The starting design was a 72-residue minibinder modelled against phosphopantetheine adenylyltransferase, an enzyme of coenzyme A biosynthesis. All structures and binding outcomes described here were computed, and none was measured in an experiment.

Target sequence: MKGSVAVYPGSFDPITNGHVDIISRASKVFDKLVVLIAVNSEKKGLFTLNERCELIREVFKDCPNIEVDSFEGLLVEYLKKRDIPVVIRRLRAVSDFEYEFQMALMNRRIYSGVETFFMASSENCSYISSRIVKEIFNLGASISDLAPEAVVTAMNKKFAGPK

Starting design: SKKEREKLEKKLEKKFKKIAKKLAKAIKNGASEKKIKKLFKKGGKVLEKIFENGFQVIIRVNFDEWLSEDDN

The two are predicted to dock like this:
């Protein structure tokens, strides 16, 4: 029997406590979880792909069933090529439901072996996003409650300290 | 209470799963746009209650299982 492998796609620029919530919960359900970085070559991120990979690996260094990978293009083609049966989607708000449900049906049409798992955010993480982390950091406020320590350290270092 | 919260969580999860199954079937069978939008609205209301209560539900969307039962 093929072991339960799942993919959690995102930009992770940077990884936040909102992502950690979903990844930690999913890693307990599946034998292997691939944290899958979506690459957009037309947009310059805050962190390079290598930096994002290293941050995720550091955050989950004690979790051997969590892997990091990246892709460009269609998610469903990545899944199909690797025969991965599960994609995880975070539902943050009711407004996401119709879009995410229709995308789940479309992905199944392209790759009939794929199932989608929707995960509702934990209450204390529902408002956290990479955009909000970046915004609060740029205003000079602490992001310690919003992002892993490795991310806080990396942001301070990349931008010449806490000023 | 904790026991009452668990019971509510399971009830909402089951209700959402039932609506999602109806949605998948309706879309597959070419139901009217009005019916499909009504089902999305119903599912959205259940999700709203899940979010408002802070429940950490995981919903497996198993289209193969759901659609095969209703093709007979």
């Amino acid at each position: 029997m093929k072991g339960s492998v799942a993919v959690y796609p995102g930009s992770f620029d940077p990884i936040t406590n909102g992502h950690v919530d979903i990844i930690s919960r999913a890693s307990k359900v599946f034998d292997k979880l691939v944290v899958l970085i979506a690459v957009n070559s037309e947009k310059k991120g805050l962190f390079t792909l290598n930096e994002r990979c290293e941050l995720i690996r550091e955050v989950f260094k004690d979790c051997p069933n969590i892997e990091v990978d990246s892709f460009e293009g269609l998610l469903v083609e990545y899944l199909k090529k690797r025969d991965i049966p599960v994609v995880i989607r975070r539902l943050r708000a009711v407004s996401d439901f119709e879009y995410e449900f229709q995308m789940a049906l479309m992905n199944r049409r392209i790759y009939s072996g794929v199932e989608t798992f929707f995960m509702a955010s934990s209450e204390n993480c529902s408002y956290i996003s990479s955009r909000i982390v970046k915004e609060i950091f740029n205003l000079g406020a602490s992001i310690s409650d919003l992002a892993p320590e490795a991310v806080v350290t990396a942001m301070n270092k990349k931008f010449a300290g806490p000023k | 209470s904790k026991k009452e919260r668990e019971k509510l969580e399971k009830k909402l999860e089951k209700k959402f799963k039932k609506i999602a199954k109806k949605l998948a079937k309706a879309i597959k069978n070419g139901a009217s746009e009005k019916k499909i939008k009504k089902l999305f609205k119903k599912g959205g209301k259940v999700l709203e209650k899940i979010f408002e209560n802070g429940f950490q539900v995981i919903i497996r969307v198993n289209f193969d299982e759901w659609l095969s039962e209703d093709d007979n």

The binder's first two helices gathered F16, L23, A24, I27, F40 and L47 around F97 and F101, two aromatic residues on a target helix. Binder F51 lay against target L91, R92, A93, V94 and A120. An extended stretch of the binder ran alongside a target strand, with V57, I59 and V61 making backbone hydrogen bonds to target A120, F118 and T116, respectively. Binder F63 rested on the target helix, while R60 and D64 formed salt bridges with target E115 and R108.

Each variant was made from, and compared with, the working design, meaning the best one found up to that point.

## Variant 1: V57Y

V57Y was predicted to diminish binding and was not kept. The valine, in the loop before the binder's strand, had made a backbone hydrogen bond with target A120. Tyrosine lost that bond and only grazed target F118, M119 and A120, although binder I59 gained contact with F118. The large ring may have disturbed the backbone pairing.

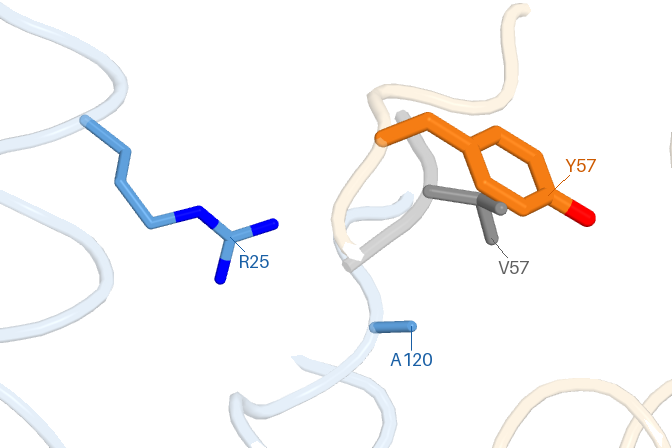
V57Y is shown with target R25 and A120, with the old side chain gray, the new one orange and the target residues blue. Throughout, dashed lines are the polar contacts of just the one model drawn; the text follows the consensus of the predictions, so the two can differ.

## Variant 2: F40M

Predicted binding fell sharply with F40M, so phenylalanine stayed. From the second helix, its ring had touched target F97, E98 and F101. Methionine reached F97 and E98 but not F101, suggesting that a flexible hydrophobic chain was a poor substitute for a flat ring.

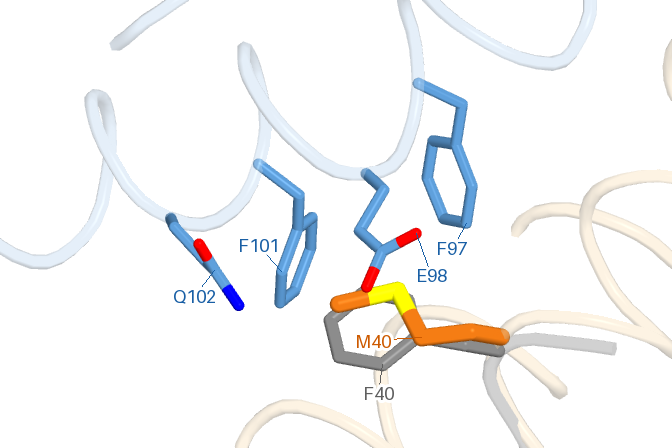
F40M is shown with target F97, E98, F101 and Q102.

## Variant 3: I59K

The strand edit I59K diminished predicted binding and was set aside. Isoleucine had paired its backbone with target F118, whereas lysine made no consistent target contact and the binder sat differently. Isoleucine's branched, nonpolar side chain favors strands, and losing it may have loosened the pairing.

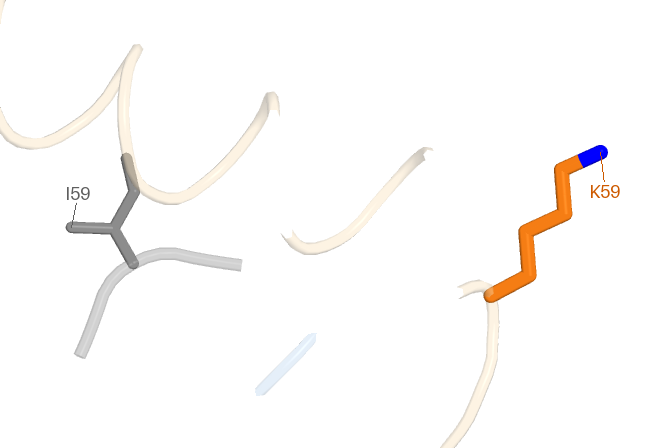
I59K is shown with the old binder laid onto the new pose and no target residue near enough to draw.

## Variant 4: I59Y

I59Y was predicted to diminish binding greatly, and it too was dropped. Tyrosine kept the backbone bond to target F118, but binder V57 lost its bond to target A120. Both replacements at position 59 thus disturbed the pairing, which suggested that isoleucine's shape helped align this stretch.

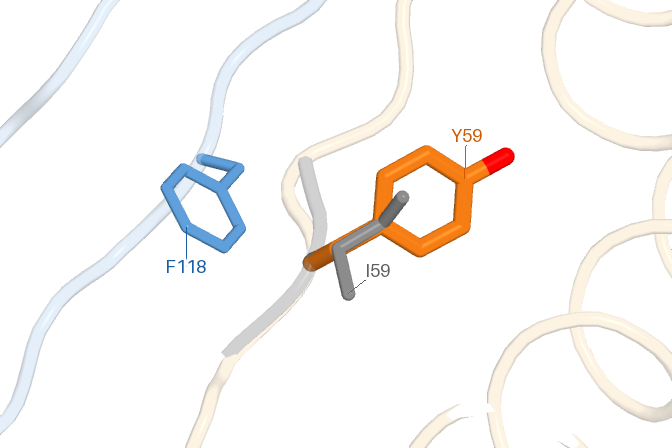
I59Y is shown beside target F118.

## Variant 5: F40P

F40P caused a large loss of predicted binding and was discarded. The binder could no longer be placed reliably on the target. Proline removed the ring that had met target F97, E98 and F101 and, lacking a backbone NH, probably disrupted the second helix as well.

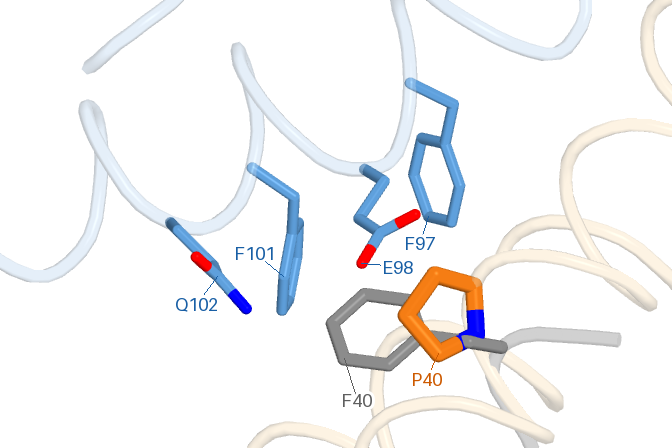
F40P is shown with target F97, E98, F101 and Q102.

## Variant 6: V57I

With V57I, predicted binding was essentially unchanged, and the working design kept valine. The backbone bond to target A120 survived. Isoleucine, like valine and unlike tyrosine, branches next to the backbone and plausibly supported the same local shape.

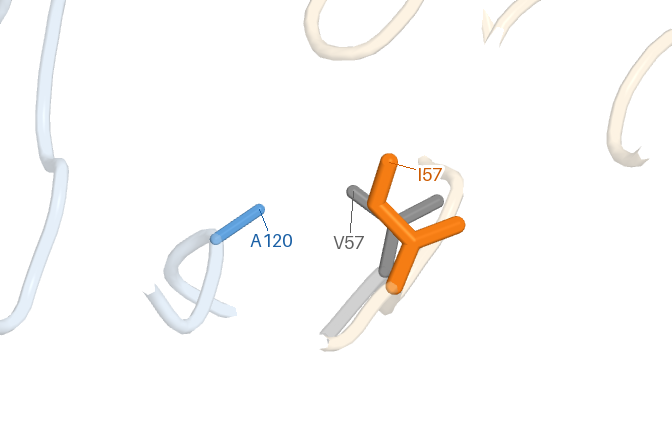
V57I is shown beside target A120.

## Variant 7: E48V

E48V left predicted binding about level and was not adopted. At this second-helix position, both glutamate and valine only brushed target V94. A salt bridge appeared between binder K37 and target E98, but brought no evident net benefit.

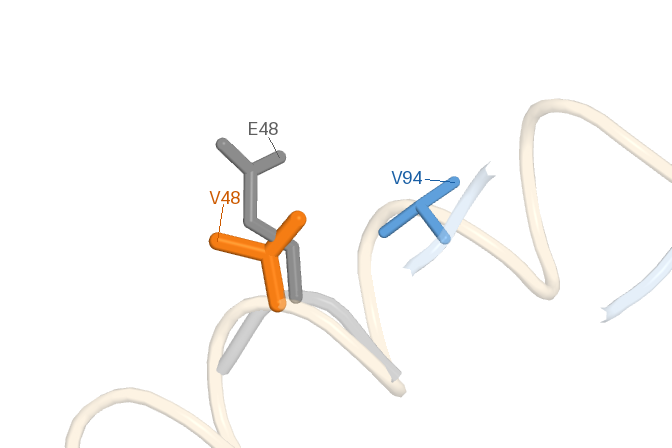
E48V is shown beside target V94.

## Variant 8: L23M

A steep drop in predicted binding followed L23M, so the first helix kept its leucine. Methionine still lay against target F97 and F101, while binder V61 lost its packing against target T116. A changed fit here may have spread to the paired backbone, though the contacts did not fully explain so large an effect.

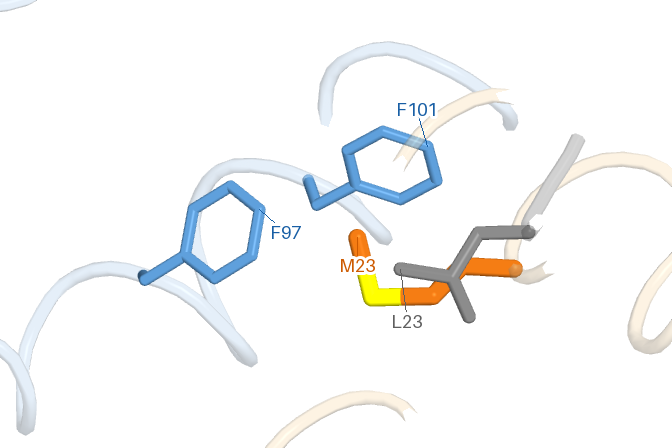
L23M is shown with target F97 and F101.

## Variant 9: F51L

F51L was predicted to boost binding and entered the working design. Phenylalanine, in the second helix, had spanned target L91, R92, A93, V94 and A120. Leucine touched only the loop residues R92 and A93, and binder E48 now settled against target V94. The smaller side chain may have let the helix seat more comfortably despite covering less of the target itself.

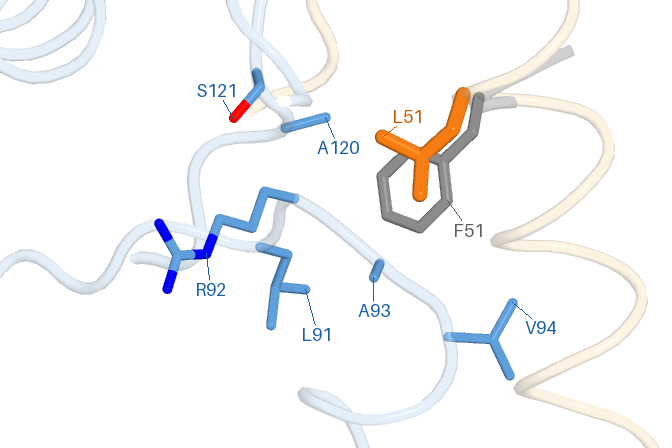
F51L is shown with target L91, R92, A93, V94, A120 and S121.

## Variant 10: F40Q

F40Q greatly diminished predicted binding and was not carried forward. Glutamine retained contact with target E98 but lost F97 and F101. Elsewhere, binder A24 gained contact with target F101, and binder N62 a hydrogen bond to target E115. These apparently could not compensate for exchanging an aromatic ring for a polar amide.

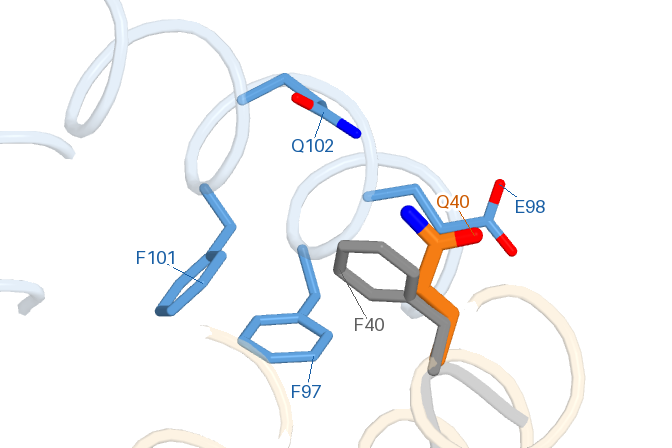
F40Q is shown with target F97, E98, F101 and Q102.

## Variant 11: F40R

Binding was predicted to be far weaker with F40R, which was also rejected. Arginine formed no salt bridge with target E98 and merely skimmed F97 and Q102. Target F101 lost contact with both this position and binder I27. Gains elsewhere, from binder A24, Q56 and N62 to target F101, R25 and E115, respectively, did not appear to make up for the missing ring.

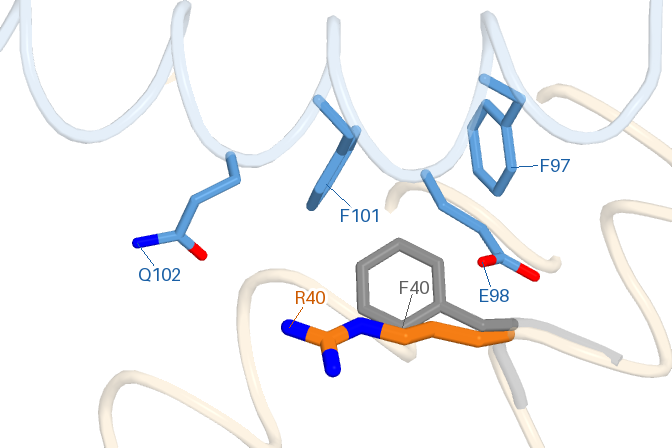
F40R is shown with target F97, E98, F101 and Q102.

## Variant 12: F40Y

F40Y boosted predicted binding, making the working design F40Y+F51L. Tyrosine preserved the contacts with target F97, E98 and F101, although binder L47 lost contact with F97. As the only aromatic replacement tried here, it supported the inference that this site needed a ring. Its hydroxyl may have suited the polar surroundings of E98, but no new hydrogen bond accounted for the gain.

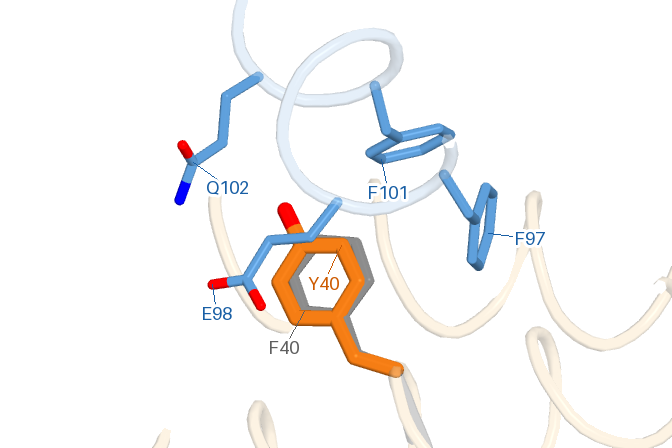
F40Y is shown with target F97, E98, F101 and Q102.

## Variant 13: A20Q

A20Q was predicted to diminish binding severely and was discarded. In the working design, this first-helix alanine rested against target F101. With glutamine, no dependable binding arrangement emerged, perhaps because its amide lacked hydrogen-bond partners in a nonpolar site.

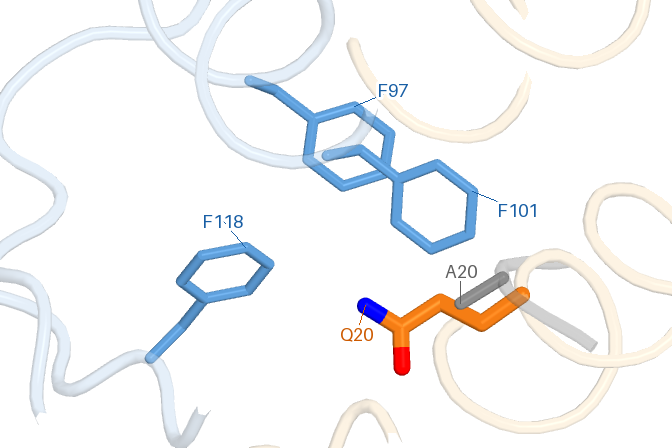
A20Q is shown with target F97, F101 and F118.

## Variant 14: E48M

Predicted binding declined with E48M, so glutamate remained. Methionine maintained the contact with target V94, and binder Q56 gained a backbone hydrogen bond with target R25. These contacts did not explain the decline, but neither nonpolar residue tried at position 48 had helped.

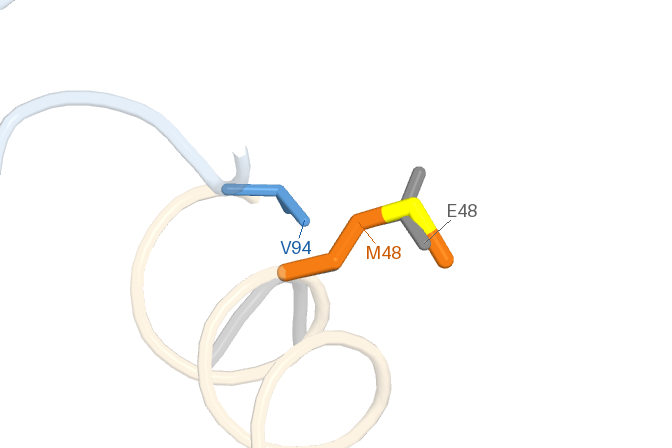
E48M is shown beside target V94.

## Variant 15: G44F

G44F strongly diminished predicted binding and was left behind. Despite its size, phenylalanine made only the same glancing contact with target V94 and F97 as glycine had, and binder E48 came away from V94. The added bulk may have kept the second helix from seating closely.

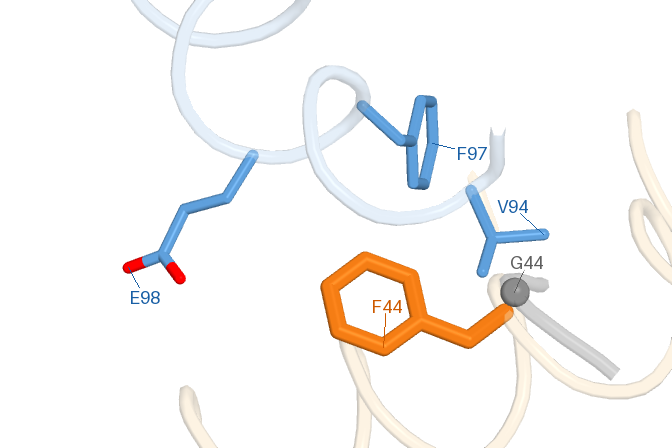
G44F is shown with target V94, F97 and E98.

## Variant 16: A20L

A20L was predicted to boost binding and joined F40Y+F51L in the working design. Where alanine had reached only target F101, leucine met F97, F101 and F118, and binder L47 regained contact with F97. Leucine seemed to fill a hydrophobic space between the target's helix and strand, one for which glutamine would have been too polar.

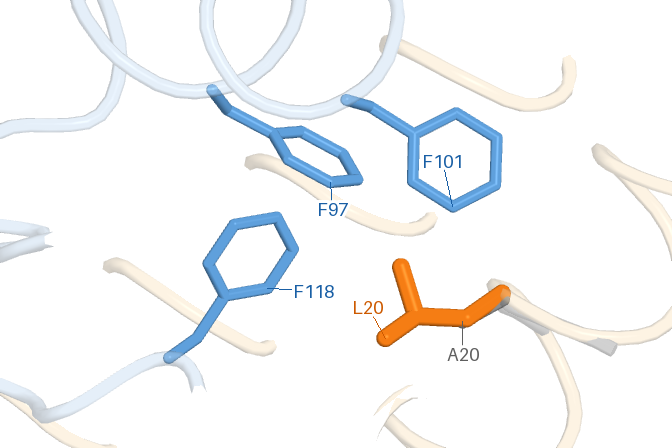
A20L is shown with target F97, F101 and F118.

## Variant 17: L20D

L20D brought a large fall in predicted binding, and leucine was retained. The variant had no trustworthy placement on the target. Aspartate in leucine's place would have buried a negative charge among target F97, F101 and F118, probably at a high cost in lost hydration.

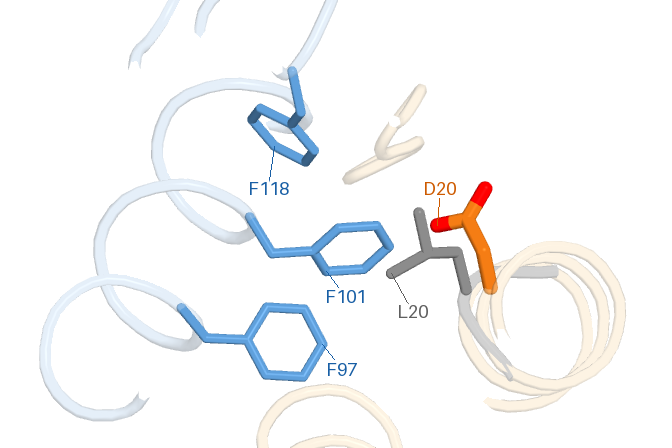
L20D is shown with target F97, F101 and F118, with the variant laid onto the earlier design's pose.

## Variant 18: V57P

V57P was predicted to diminish binding drastically and was not kept. Valine had paired its backbone with target A120, but with proline the binder's position became uncertain. Proline restricts backbone shape and cannot donate a backbone hydrogen bond, either of which could have undone the pairing.

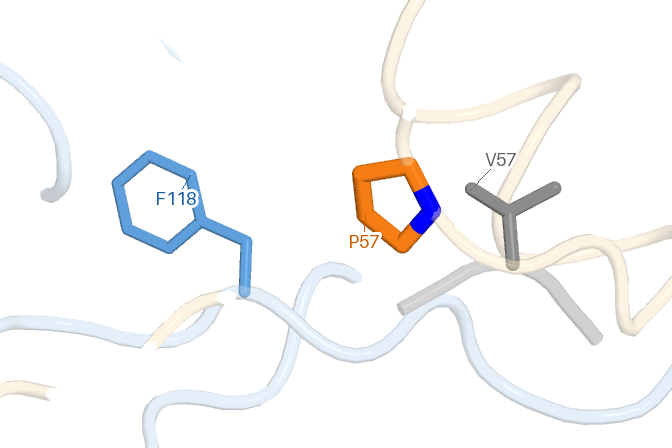
V57P is shown with target F118, with the variant laid onto the earlier design's pose.

## The final design and the target's preferences

The best design overall was A20L+F40Y+F51L. It was predicted to bind far better than the starting design, and its interface was modelled with confidence.

Final design: SKKEREKLEKKLEKKFKKILKKLAKAIKNGASEKKIKKLYKKGGKVLEKILENGFQVIIRVNFDEWLSEDDN

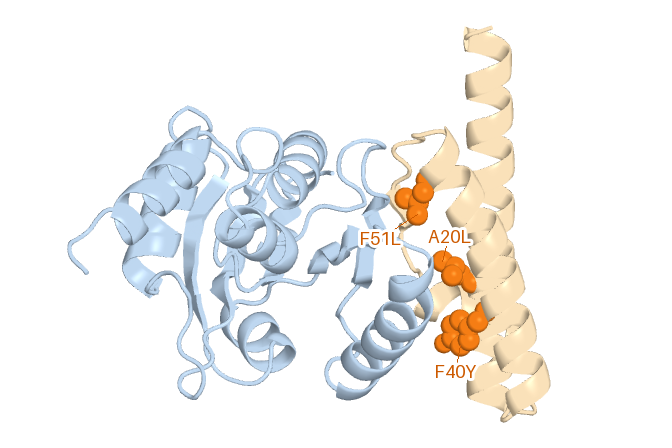
The whole final complex is shown with the target pale blue, the binder pale orange and the side chains that differ from the start as orange spheres.

The predictions favored a closely fitted hydrophobic cluster around target F97 and F101, supplied by binder F16, L20, L23, I27, Y40 and L47. Position 40 called for an aromatic ring, with tyrosine ahead of phenylalanine. Position 20 did best with leucine, nonpolar and long enough to reach target F118. Fit appeared to matter more than size, since leucine also outperformed methionine at 23 and phenylalanine at 51.

They also favored intact backbone pairing from binder V57, I59 and V61 to target A120, F118 and T116, with valine or isoleucine at 57 and isoleucine at 59. Binder F63 against the target helix and the salt bridges from R60 and D64 to target E115 and R108 were present in the final design too, though no edit tested them.

The changes to avoid, by these predictions, were polar or charged residues at binder position 20, nonaromatic residues at 40, a bulky ring at 44, methionine at 23 or 48, tyrosine or lysine at 59, and tyrosine or proline at 57.